The target is a PAS domain-containing protein from Thalassobaculum, and the binder is a minibinder of 79 residues.

Target sequence: MPAPKQSDFELNWTIAREASLGPGDESALLAEANRRLFRRWMAAGRGEWMVPRDAFDVVELGSVIGSLCVYDRDEAADDYLCRVFGGAVVADLGVDMTGQYMSSYPAQLGDAVRRGYDTARTSRWPYVSTHLLIRSERDDFYRREDGRVLHEKLILPVTRSGRGIDCFITHVARLPADALRGVFPIADAGPSGVA

Starting binder: PDSRLYLHFVQKLREAIKKFKKKKSDSESREADDEDDKEEFMDDLEEIFEEFANEDDVDDEEIEKMRFLKRFIEYIFDI

Predicted complex (target, then binder):
Amino acid sequence: MPAPKQSDFELNWTIAREASLGPGDESALLAEANRRLFRRWMAAGRGEWMVPRDAFDVVELGSVIGSLCVYDRDEAADDYLCRVFGGAVVADLGVDMTGQYMSSYPAQLGDAVRRGYDTARTSRWPYVSTHLLIRSERDDFYRREDGRVLHEKLILPVTRSGRGIDCFITHVARLPADALRGVFPIADAGPSGVA
Amino acid sequence: PDSRLYLHFVQKLREAIKKFKKKKSDSESREADDEDDKEEFMDDLEEIFEEFANEDDVDDEEIEKMRFLKRFIEYIFDI
């Protein structure tokens, strides 16, 4: 007999899907802005081992600046330093990570977030995750009034130094609520009767 | 949704970036004017931001968004 799911609501961070992207995988991206960024990344990488950070200028990023997170790799710390954390992302998450290391996330979230950046760094290919945040009464880190936010997060590995992948331009696209249908069984069975 | 005024000033930032990039690619002086070019670029960015922040029709959210964009440009160009 199933007990009531949660006697107390918490903000849940659930990854519905995640993948490294390769050539031809643009159609796997749900958000048009992510498709445009992936195309730019692919075009900038032609003929080179690594995509330079300066291949992305204000023309490509200005329209999405509020939804960007940028991390620099810090090899000495074995960590990632947040250099830019967009205001729309702050609004969805309830925290501003600018100037913070990725290891300062709460442990469960930090492990999931870090996996994407580690994967993109070692593969040198973009990484996508689609994830759901559900409002929690006990977790001020993810406070949300309406209870549900669906993100498509695209991580673009680039090089600032020319010697290796050391920067990650991340775009967090907010997806419409109906994009949850059929993406993952957990998204269809959400606590508010989403399915 | 961004206001027309906000987008107008984003275009001004694009033009400042284009001007800075053109000066670097022209290479009239090898190293001597790199710091002068960066200082001029910083001044251009600050002037554009101050003009925007002083507009009567912008709200605080748009001002903060422009400030974040300026900060991003500064990060990208190491200034």

All structures and effects described here come from a structure prediction model, not from measurement, and may not reflect real binding.

The first round combines three swaps in the starting design, p.Tyr6Phe + p.Lys21Phe + p.Leu69Gln. The triple variant is thought to leave this binder less able to bind the target. In the parent, binder Tyr6 (helix 1) only grazes target Ile65, Lys21 (helix 1) forms a salt bridge with target Asp57, and Leu69 (helix 3) lies against target Ile65. The model does not place the variant reliably, so its new contacts cannot be read. Losing a positive charge opposite Asp57 and putting a polar side chain against Ile65 may both contribute, but the round does not separate them. The starting design remains the parent.

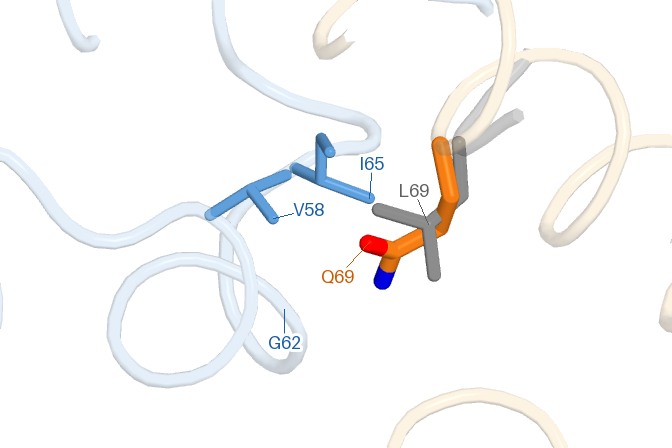
Close-up of p.Leu69Gln, with the old side chain in gray, the new one in orange and target residues Val58, Gly62 and Ile65 in blue. The close-ups each come from a single predicted structure, whose polar contacts are dashed; the description keeps to bonds found in a majority of the models.

Round two makes p.Asp2Leu, in the loop before helix 1. Once p.Asp2Leu is made, the interaction with the target is predicted to be greatly strengthened. Asp2 has no lasting contact with the target, whereas Leu2 rests against target Ser63. Nearby, the side chain of binder Tyr6 now hydrogen-bonds to the backbone of target Gly62, and binder Leu69 also reaches Gly62. Further away, the backbone of binder Tyr75 gains a hydrogen bond to target Arg53. An uncharged, hydrophobic side chain probably settles against this surface more easily than a charged one. This variant becomes the parent.

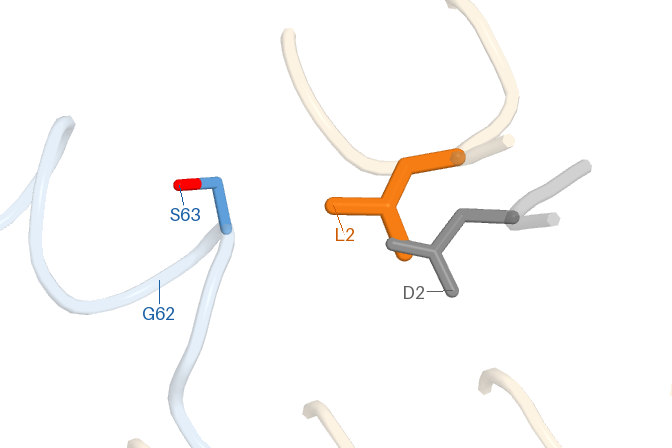
Close-up of p.Asp2Leu, with target residues Gly62 and Ser63.

Round three makes p.Ile76Ala, near the end of helix 3. Swapped into the parent, the p.Ile76Ala change is predicted to impair binding to the target severely. Ile76 touches target Arg53 and Asp54, and its backbone hydrogen-bonds to Arg53. With alanine the model finds no dependable placement, so there are no new contacts to compare. The smaller side chain may give too little contact at this edge of the interface. The parent stays as it is.

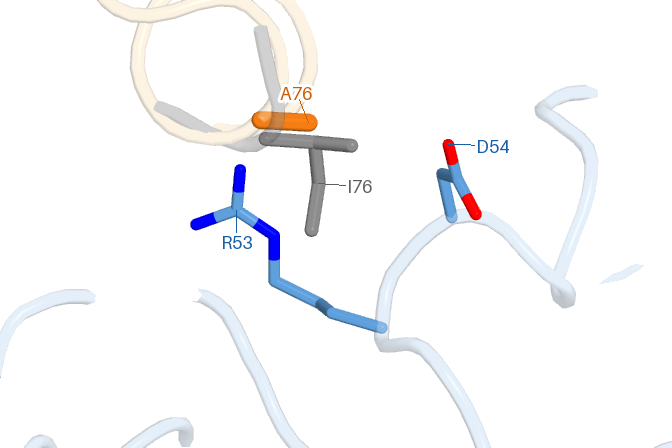
Close-up of p.Ile76Ala, with target residues Arg53 and Asp54.

Round four makes p.Phe68Leu, in helix 3. Scoring p.Phe68Leu suggests better binding to the target. Phe68 lies against target Ile65, Val84, Phe85 and Gly86; Leu68 keeps only Ile65 and Val84. Elsewhere, binder Tyr75 gains contact with target Cys167, while binder Phe72 gives up target Leu68. Fewer contacts alone would not predict a gain, but a smaller hydrophobic side chain may fit this spot with less crowding. The leucine variant is the new parent.

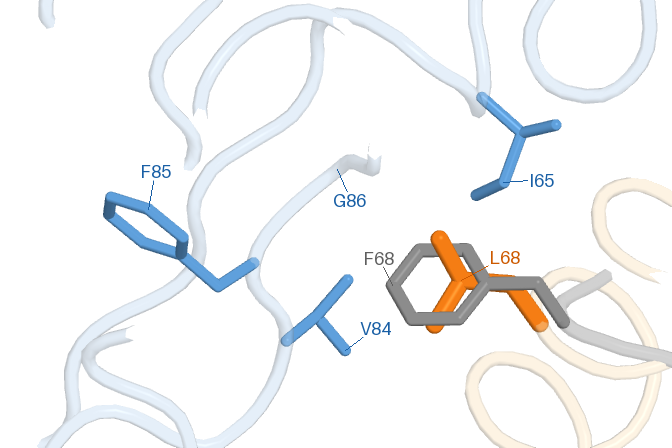
Close-up of p.Phe68Leu, with target residues Ile65, Val84, Phe85 and Gly86.

Round five combines p.Leu68Val + p.Leu69Ile + p.Phe72Gly, all in helix 3. The combined variant is thought to leave this binder far less able to bind the target. In the parent, binder Leu68 touches target Ile65 and Val84, Leu69 touches Val58, Gly62 and Ile65, and Phe72 spans Leu61, Ile65, Val70 and Val84. The variant has no pose firm enough to show what replaces these contacts. Glycine removes the whole aromatic side chain at position 72, which is a likely contributor, though the three swaps are not tested apart. The parent is unchanged.

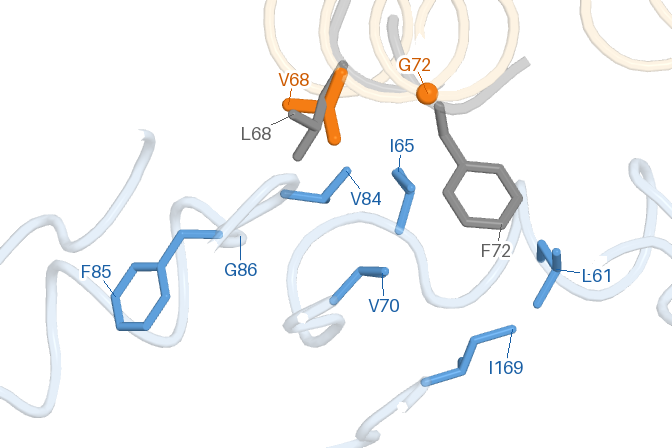
Close-up of p.Leu68Val and p.Phe72Gly, with the variant laid onto the earlier design's pose and target residues Leu61, Ile65, Val70, Val84, Phe85, Gly86 and Ile169 drawn.

Round six returns to p.Ile76Ala, now in the parent carrying Leu2 and Leu68. Once p.Ile76Ala is made, the interaction with the target is predicted to be undermined, though less drastically than in round three. Ile76 has its backbone hydrogen bond to target Arg53 and lies against Arg53 and Asp54; Ala76 keeps only light contact with Arg53 and Arg160. Binder Leu68 shifts from target Ile65 and Val84 to Gly86, and binder Phe72 trades Ile65 for Arg53. The lost side-chain bulk probably weakens the hold at this end of helix 3. The parent is kept.

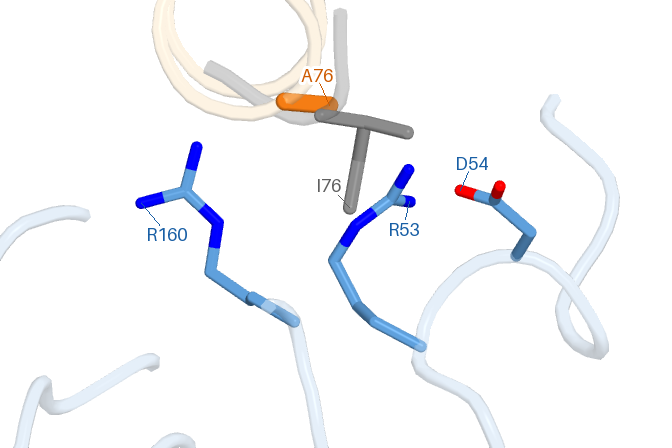
Close-up of p.Ile76Ala, with target residues Arg53, Asp54 and Arg160.

Round seven combines p.Leu7Lys + p.Leu68Gln + p.Ile76Lys. Swapped into the parent, this set is predicted to impair binding to the target severely. Position 7, in helix 1, has no lasting target contact before or after. Gln68 leaves target Ile65 and Val84 for Gly86. Lys76 keeps its backbone hydrogen bond to target Arg53 and its contact with Asp54, but no longer lies against Arg53. Binder Arg14 also loses target Val58, and binder Tyr75 loses both Cys167 and its backbone hydrogen bond to Arg53. Polar glutamine is probably a poor match for Ile65 and Val84, but the share of each swap is unknown. The parent carries on.

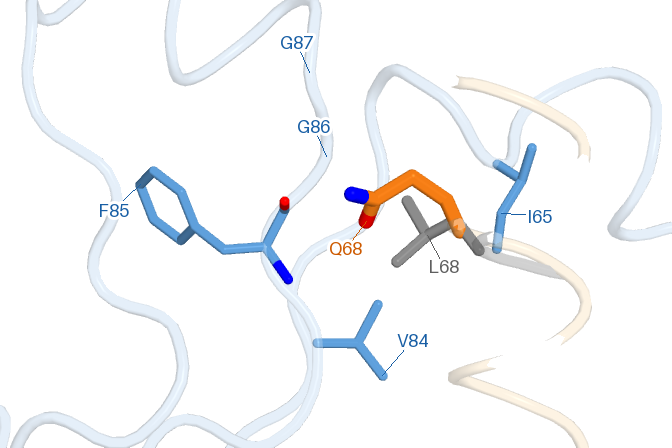
Close-up of p.Leu68Gln, with target residues Ile65, Val84, Phe85, Gly86 and Gly87.

Round eight combines p.Ile17Val + p.Asp43Lys + p.Tyr75Trp. Scoring the three together suggests better binding to the target. Val17 (helix 1) stays against target Val58, as Ile17 did, and position 43 (helix 2) has no lasting contact either way. In helix 3, Trp75 keeps the backbone hydrogen bond to target Arg53, the side-chain hydrogen bond to Asp72, and contact with Arg53, Val70, Arg83 and Cys167. It adds Ile169 but loses the side-chain hydrogen bond to Arg53. Binder Lys21 gains a salt bridge with target Asp54 and a hydrogen bond to its backbone. Tryptophan's larger aromatic surface may help, although no swap is isolated. This triple variant becomes the parent.

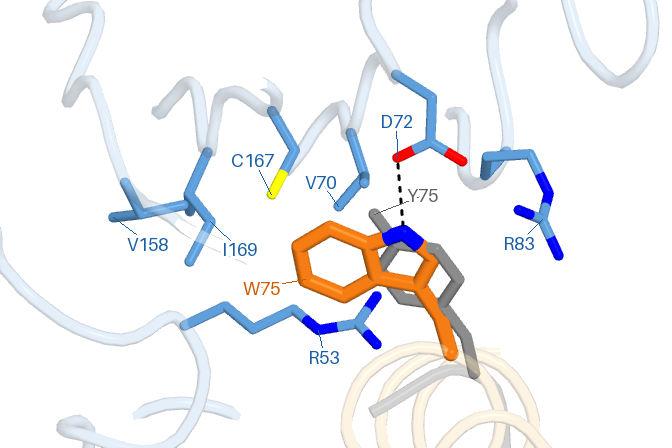
Close-up of p.Tyr75Trp, with target residues Arg53, Val70, Asp72, Arg83, Val158, Cys167 and Ile169.

Round nine makes p.Lys22Arg, in helix 1. The p.Lys22Arg variant is thought to leave this binder about as able to bind the target. Neither lysine nor arginine makes a lasting target contact here, and both are positively charged, so little change is unsurprising. The parent stays.

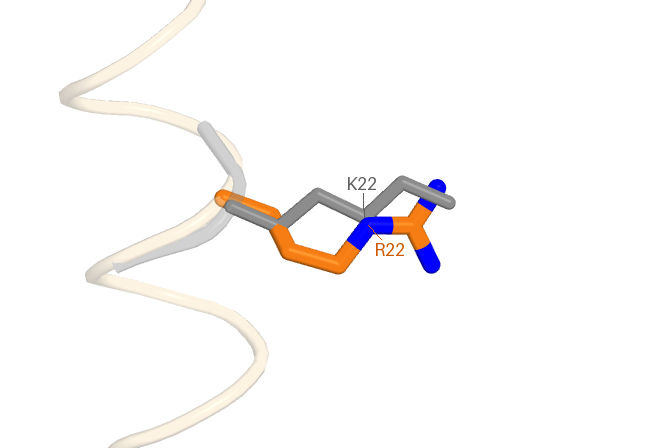
Close-up of p.Lys22Arg; no target residue is close enough to be drawn.

Round ten makes p.Leu68Trp, in helix 3. Once p.Leu68Trp is made, the interaction with the target is predicted to be undermined. Leu68 lies against target Ile65; Trp68 keeps that contact and adds Gly87. The contacts themselves do not explain the loss, but a side chain this large may be hard to accommodate, in line with the gain when phenylalanine gave way to leucine here. Leu68 is retained in the parent.

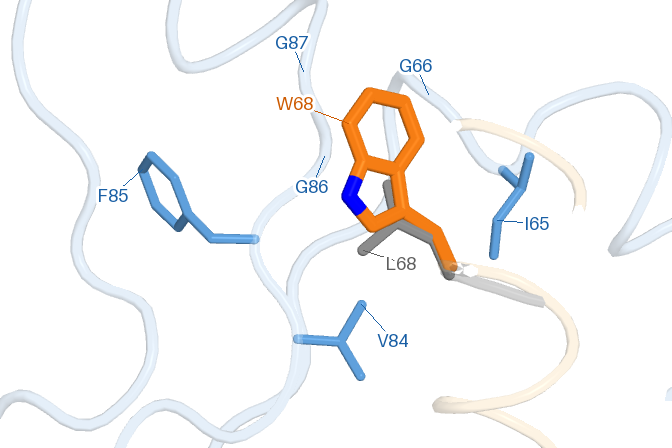
Close-up of p.Leu68Trp, with target residues Ile65, Gly66, Val84, Phe85, Gly86 and Gly87.

Round eleven makes p.Val58Ala, in the binder's loop between helices 2 and 3. Swapped into the parent, the p.Val58Ala change is not expected to alter binding to the target appreciably. Neither side chain has a lasting target contact, so trimming one here probably leaves the interface alone. The parent is unchanged.

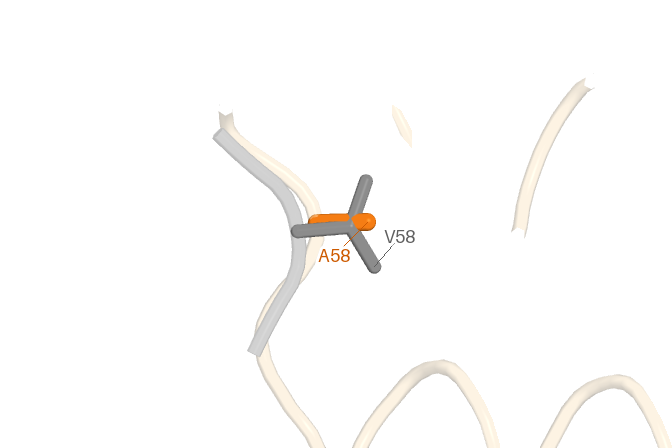
Close-up of p.Val58Ala; no target residue is close enough to be drawn.

Round twelve combines p.Asp36Lys + p.Glu50Asp + p.Ile76Ala. Scoring the set suggests roughly unchanged binding to the target. Positions 36 and 50, in helix 2, are without lasting target contact before and after. Ala76 preserves what Ile76 does in this parent: a backbone hydrogen bond to target Arg53 and contact with Asp54. Binder Lys21 loses its salt bridge with Asp54, and binder Phe72 loses Val84, apparently at little cost. The parent remains in place.

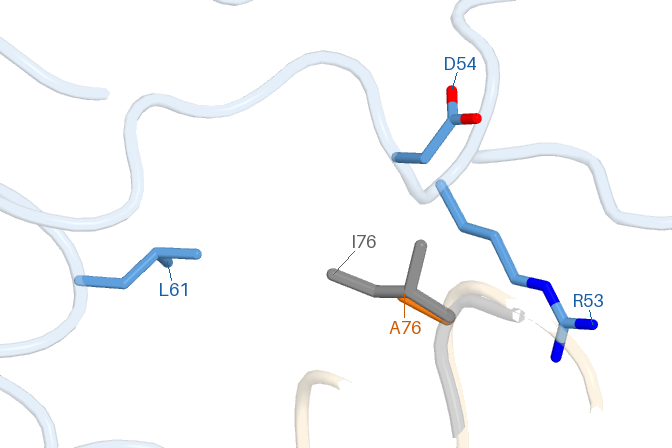
Close-up of p.Ile76Ala, with target residues Arg53, Asp54 and Leu61.

Round thirteen makes p.Ile76Asp. The p.Ile76Asp variant is thought to leave this binder less able to bind the target. Asp76 forms salt bridges with target Arg53 and Arg160, and its backbone hydrogen bond moves from Arg53 to Arg160. Against that, it loses contact with target Asp54, binder Lys21 loses both its links to Asp54, and binder Phe72 leaves Ile65 for Arg53. A negative charge may sit poorly near Asp54, and the new salt bridges do not appear to make up for it. Ile76 stays in the parent.

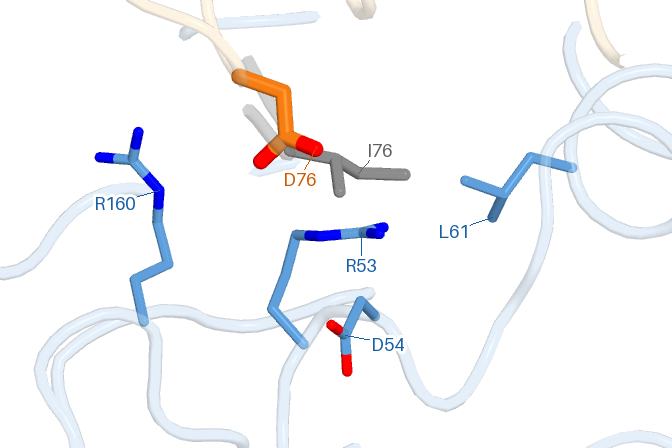
Close-up of p.Ile76Asp, with target residues Arg53, Asp54, Leu61 and Arg160.

Round fourteen combines p.Ser25Asp + p.Glu50Asp + p.Ile76Ala. Once these are made, the interaction with the target is predicted to be preserved much as in the parent. Position 25 (helix 1) and position 50 lack lasting target contacts throughout. Ala76 again keeps the backbone hydrogen bond to target Arg53 and the contact with Asp54, while the Lys21 salt bridge with Asp54 and the Phe72 contact with Val84 disappear. The key contacts at position 76 do not seem to need isoleucine's extra bulk here. The parent is kept.

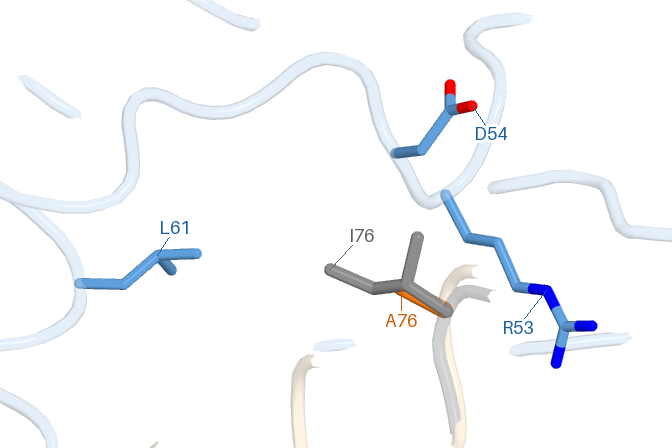
Close-up of p.Ile76Ala, with target residues Arg53, Asp54 and Leu61.

Round fifteen combines p.Leu2Val + p.Leu69Phe + p.Phe77Trp. Swapped into the parent, the set is predicted to impair binding to the target. Val2 loses the contact Leu2 makes with target Ser63. Phe69 keeps target Leu61, Gly62 and Ile65 and adds Val58, while Trp77, late in helix 3, holds on to Asp54 as Phe77 did. Binder Lys21 loses its salt bridge and hydrogen bond to Asp54, and binder Leu68 loses Ile65. The shorter valine may simply not reach Ser63, but the blame cannot be assigned to one swap. The parent does not change.

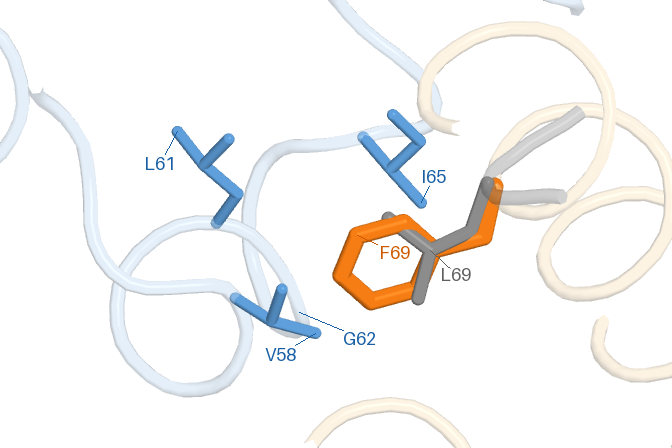
Close-up of p.Leu69Phe, with target residues Val58, Leu61, Gly62 and Ile65.

Round sixteen makes p.Ile76Ala alone. Scoring p.Ile76Ala suggests about the same binding to the target. Ala76 retains the backbone hydrogen bond to target Arg53 and the contact with Asp54; binder Lys21 again drops its salt bridge with Asp54, and binder Phe72 drops Val84. Tested singly, the smaller side chain seems sufficient in this parent, unlike in the two earlier ones. The parent still stands.

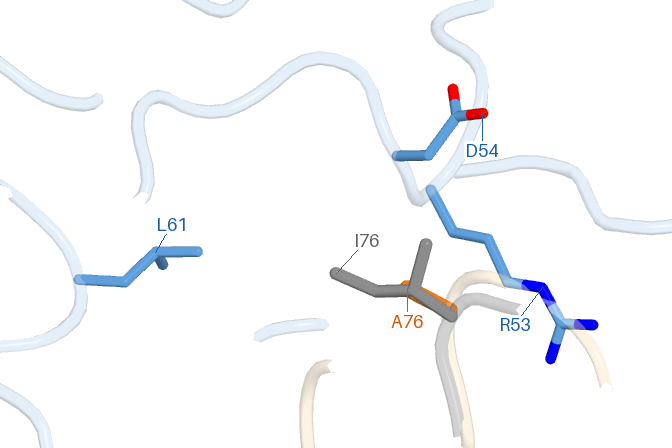
Close-up of p.Ile76Ala, with target residues Arg53, Asp54 and Leu61.

Round seventeen makes p.Glu74Lys, in helix 3. The p.Glu74Lys variant is thought to leave this binder about as able to bind the target. Position 74 has no lasting target contact with either residue. Binder Asp78 loses its salt bridge with target Arg160, which seems to matter little. The parent is again retained.

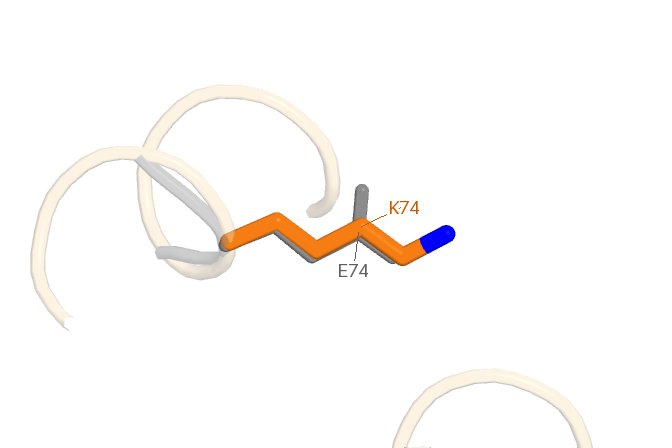
Close-up of p.Glu74Lys; no target residue is close enough to be drawn.

The best design is therefore the round eight variant, which carries Leu2, Val17, Lys43, Leu68 and Trp75 and is predicted to bind far better than the starting design.

Final binder: PLSRLYLHFVQKLREAVKKFKKKKSDSESREADDEDDKEEFMKDLEEIFEEFANEDDVDDEEIEKMRLLKRFIEWIFDI

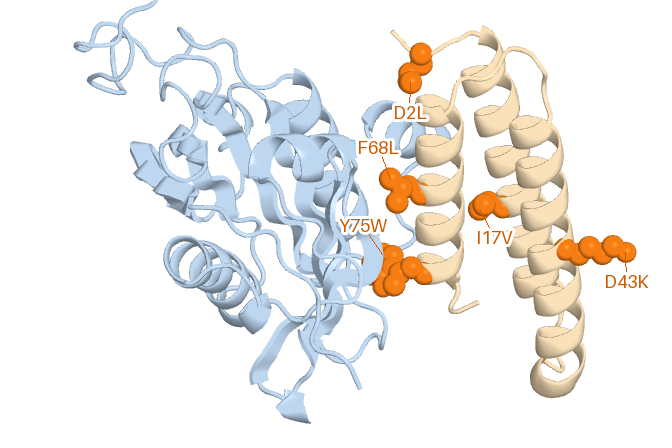
The whole final complex, with the target in pale blue, the binder in pale orange and the side chains that differ from the start as orange spheres.

For this target, the predictions favor a hydrophobic face on helix 3, supported by helix 1 and the loop before it. Position 2 favors leucine over aspartate, the clearest single gain. Position 68 favors leucine: phenylalanine and tryptophan each do worse in single swaps, while valine and glutamine appear only in losing combinations. Leucine at 69 and phenylalanine at 72 cover target Leu61 and Ile65, and every set that replaces either one loses, though never with that swap isolated. Position 75 suits a large aromatic that can also hydrogen-bond to target Asp72; tryptophan arrives in a winning set, so its own share is uncertain. Lysine at 21 can pair with target Asp54 or Asp57, yet losing the Asp54 salt bridge alone appears tolerable.

Position 76 depends on its surroundings. Alanine is costly in the earlier parents but neutral once Val17, Lys43 and Trp75 are present, and which of these matters is unknown. Aspartate is unfavorable there, and lysine is found only in a losing set. The predictions advise against oversized or polar side chains facing target Ile65, and against counting on new salt bridges to repay lost packing. Swaps at positions without target contact, such as 22, 58 and 74, are expected to change little.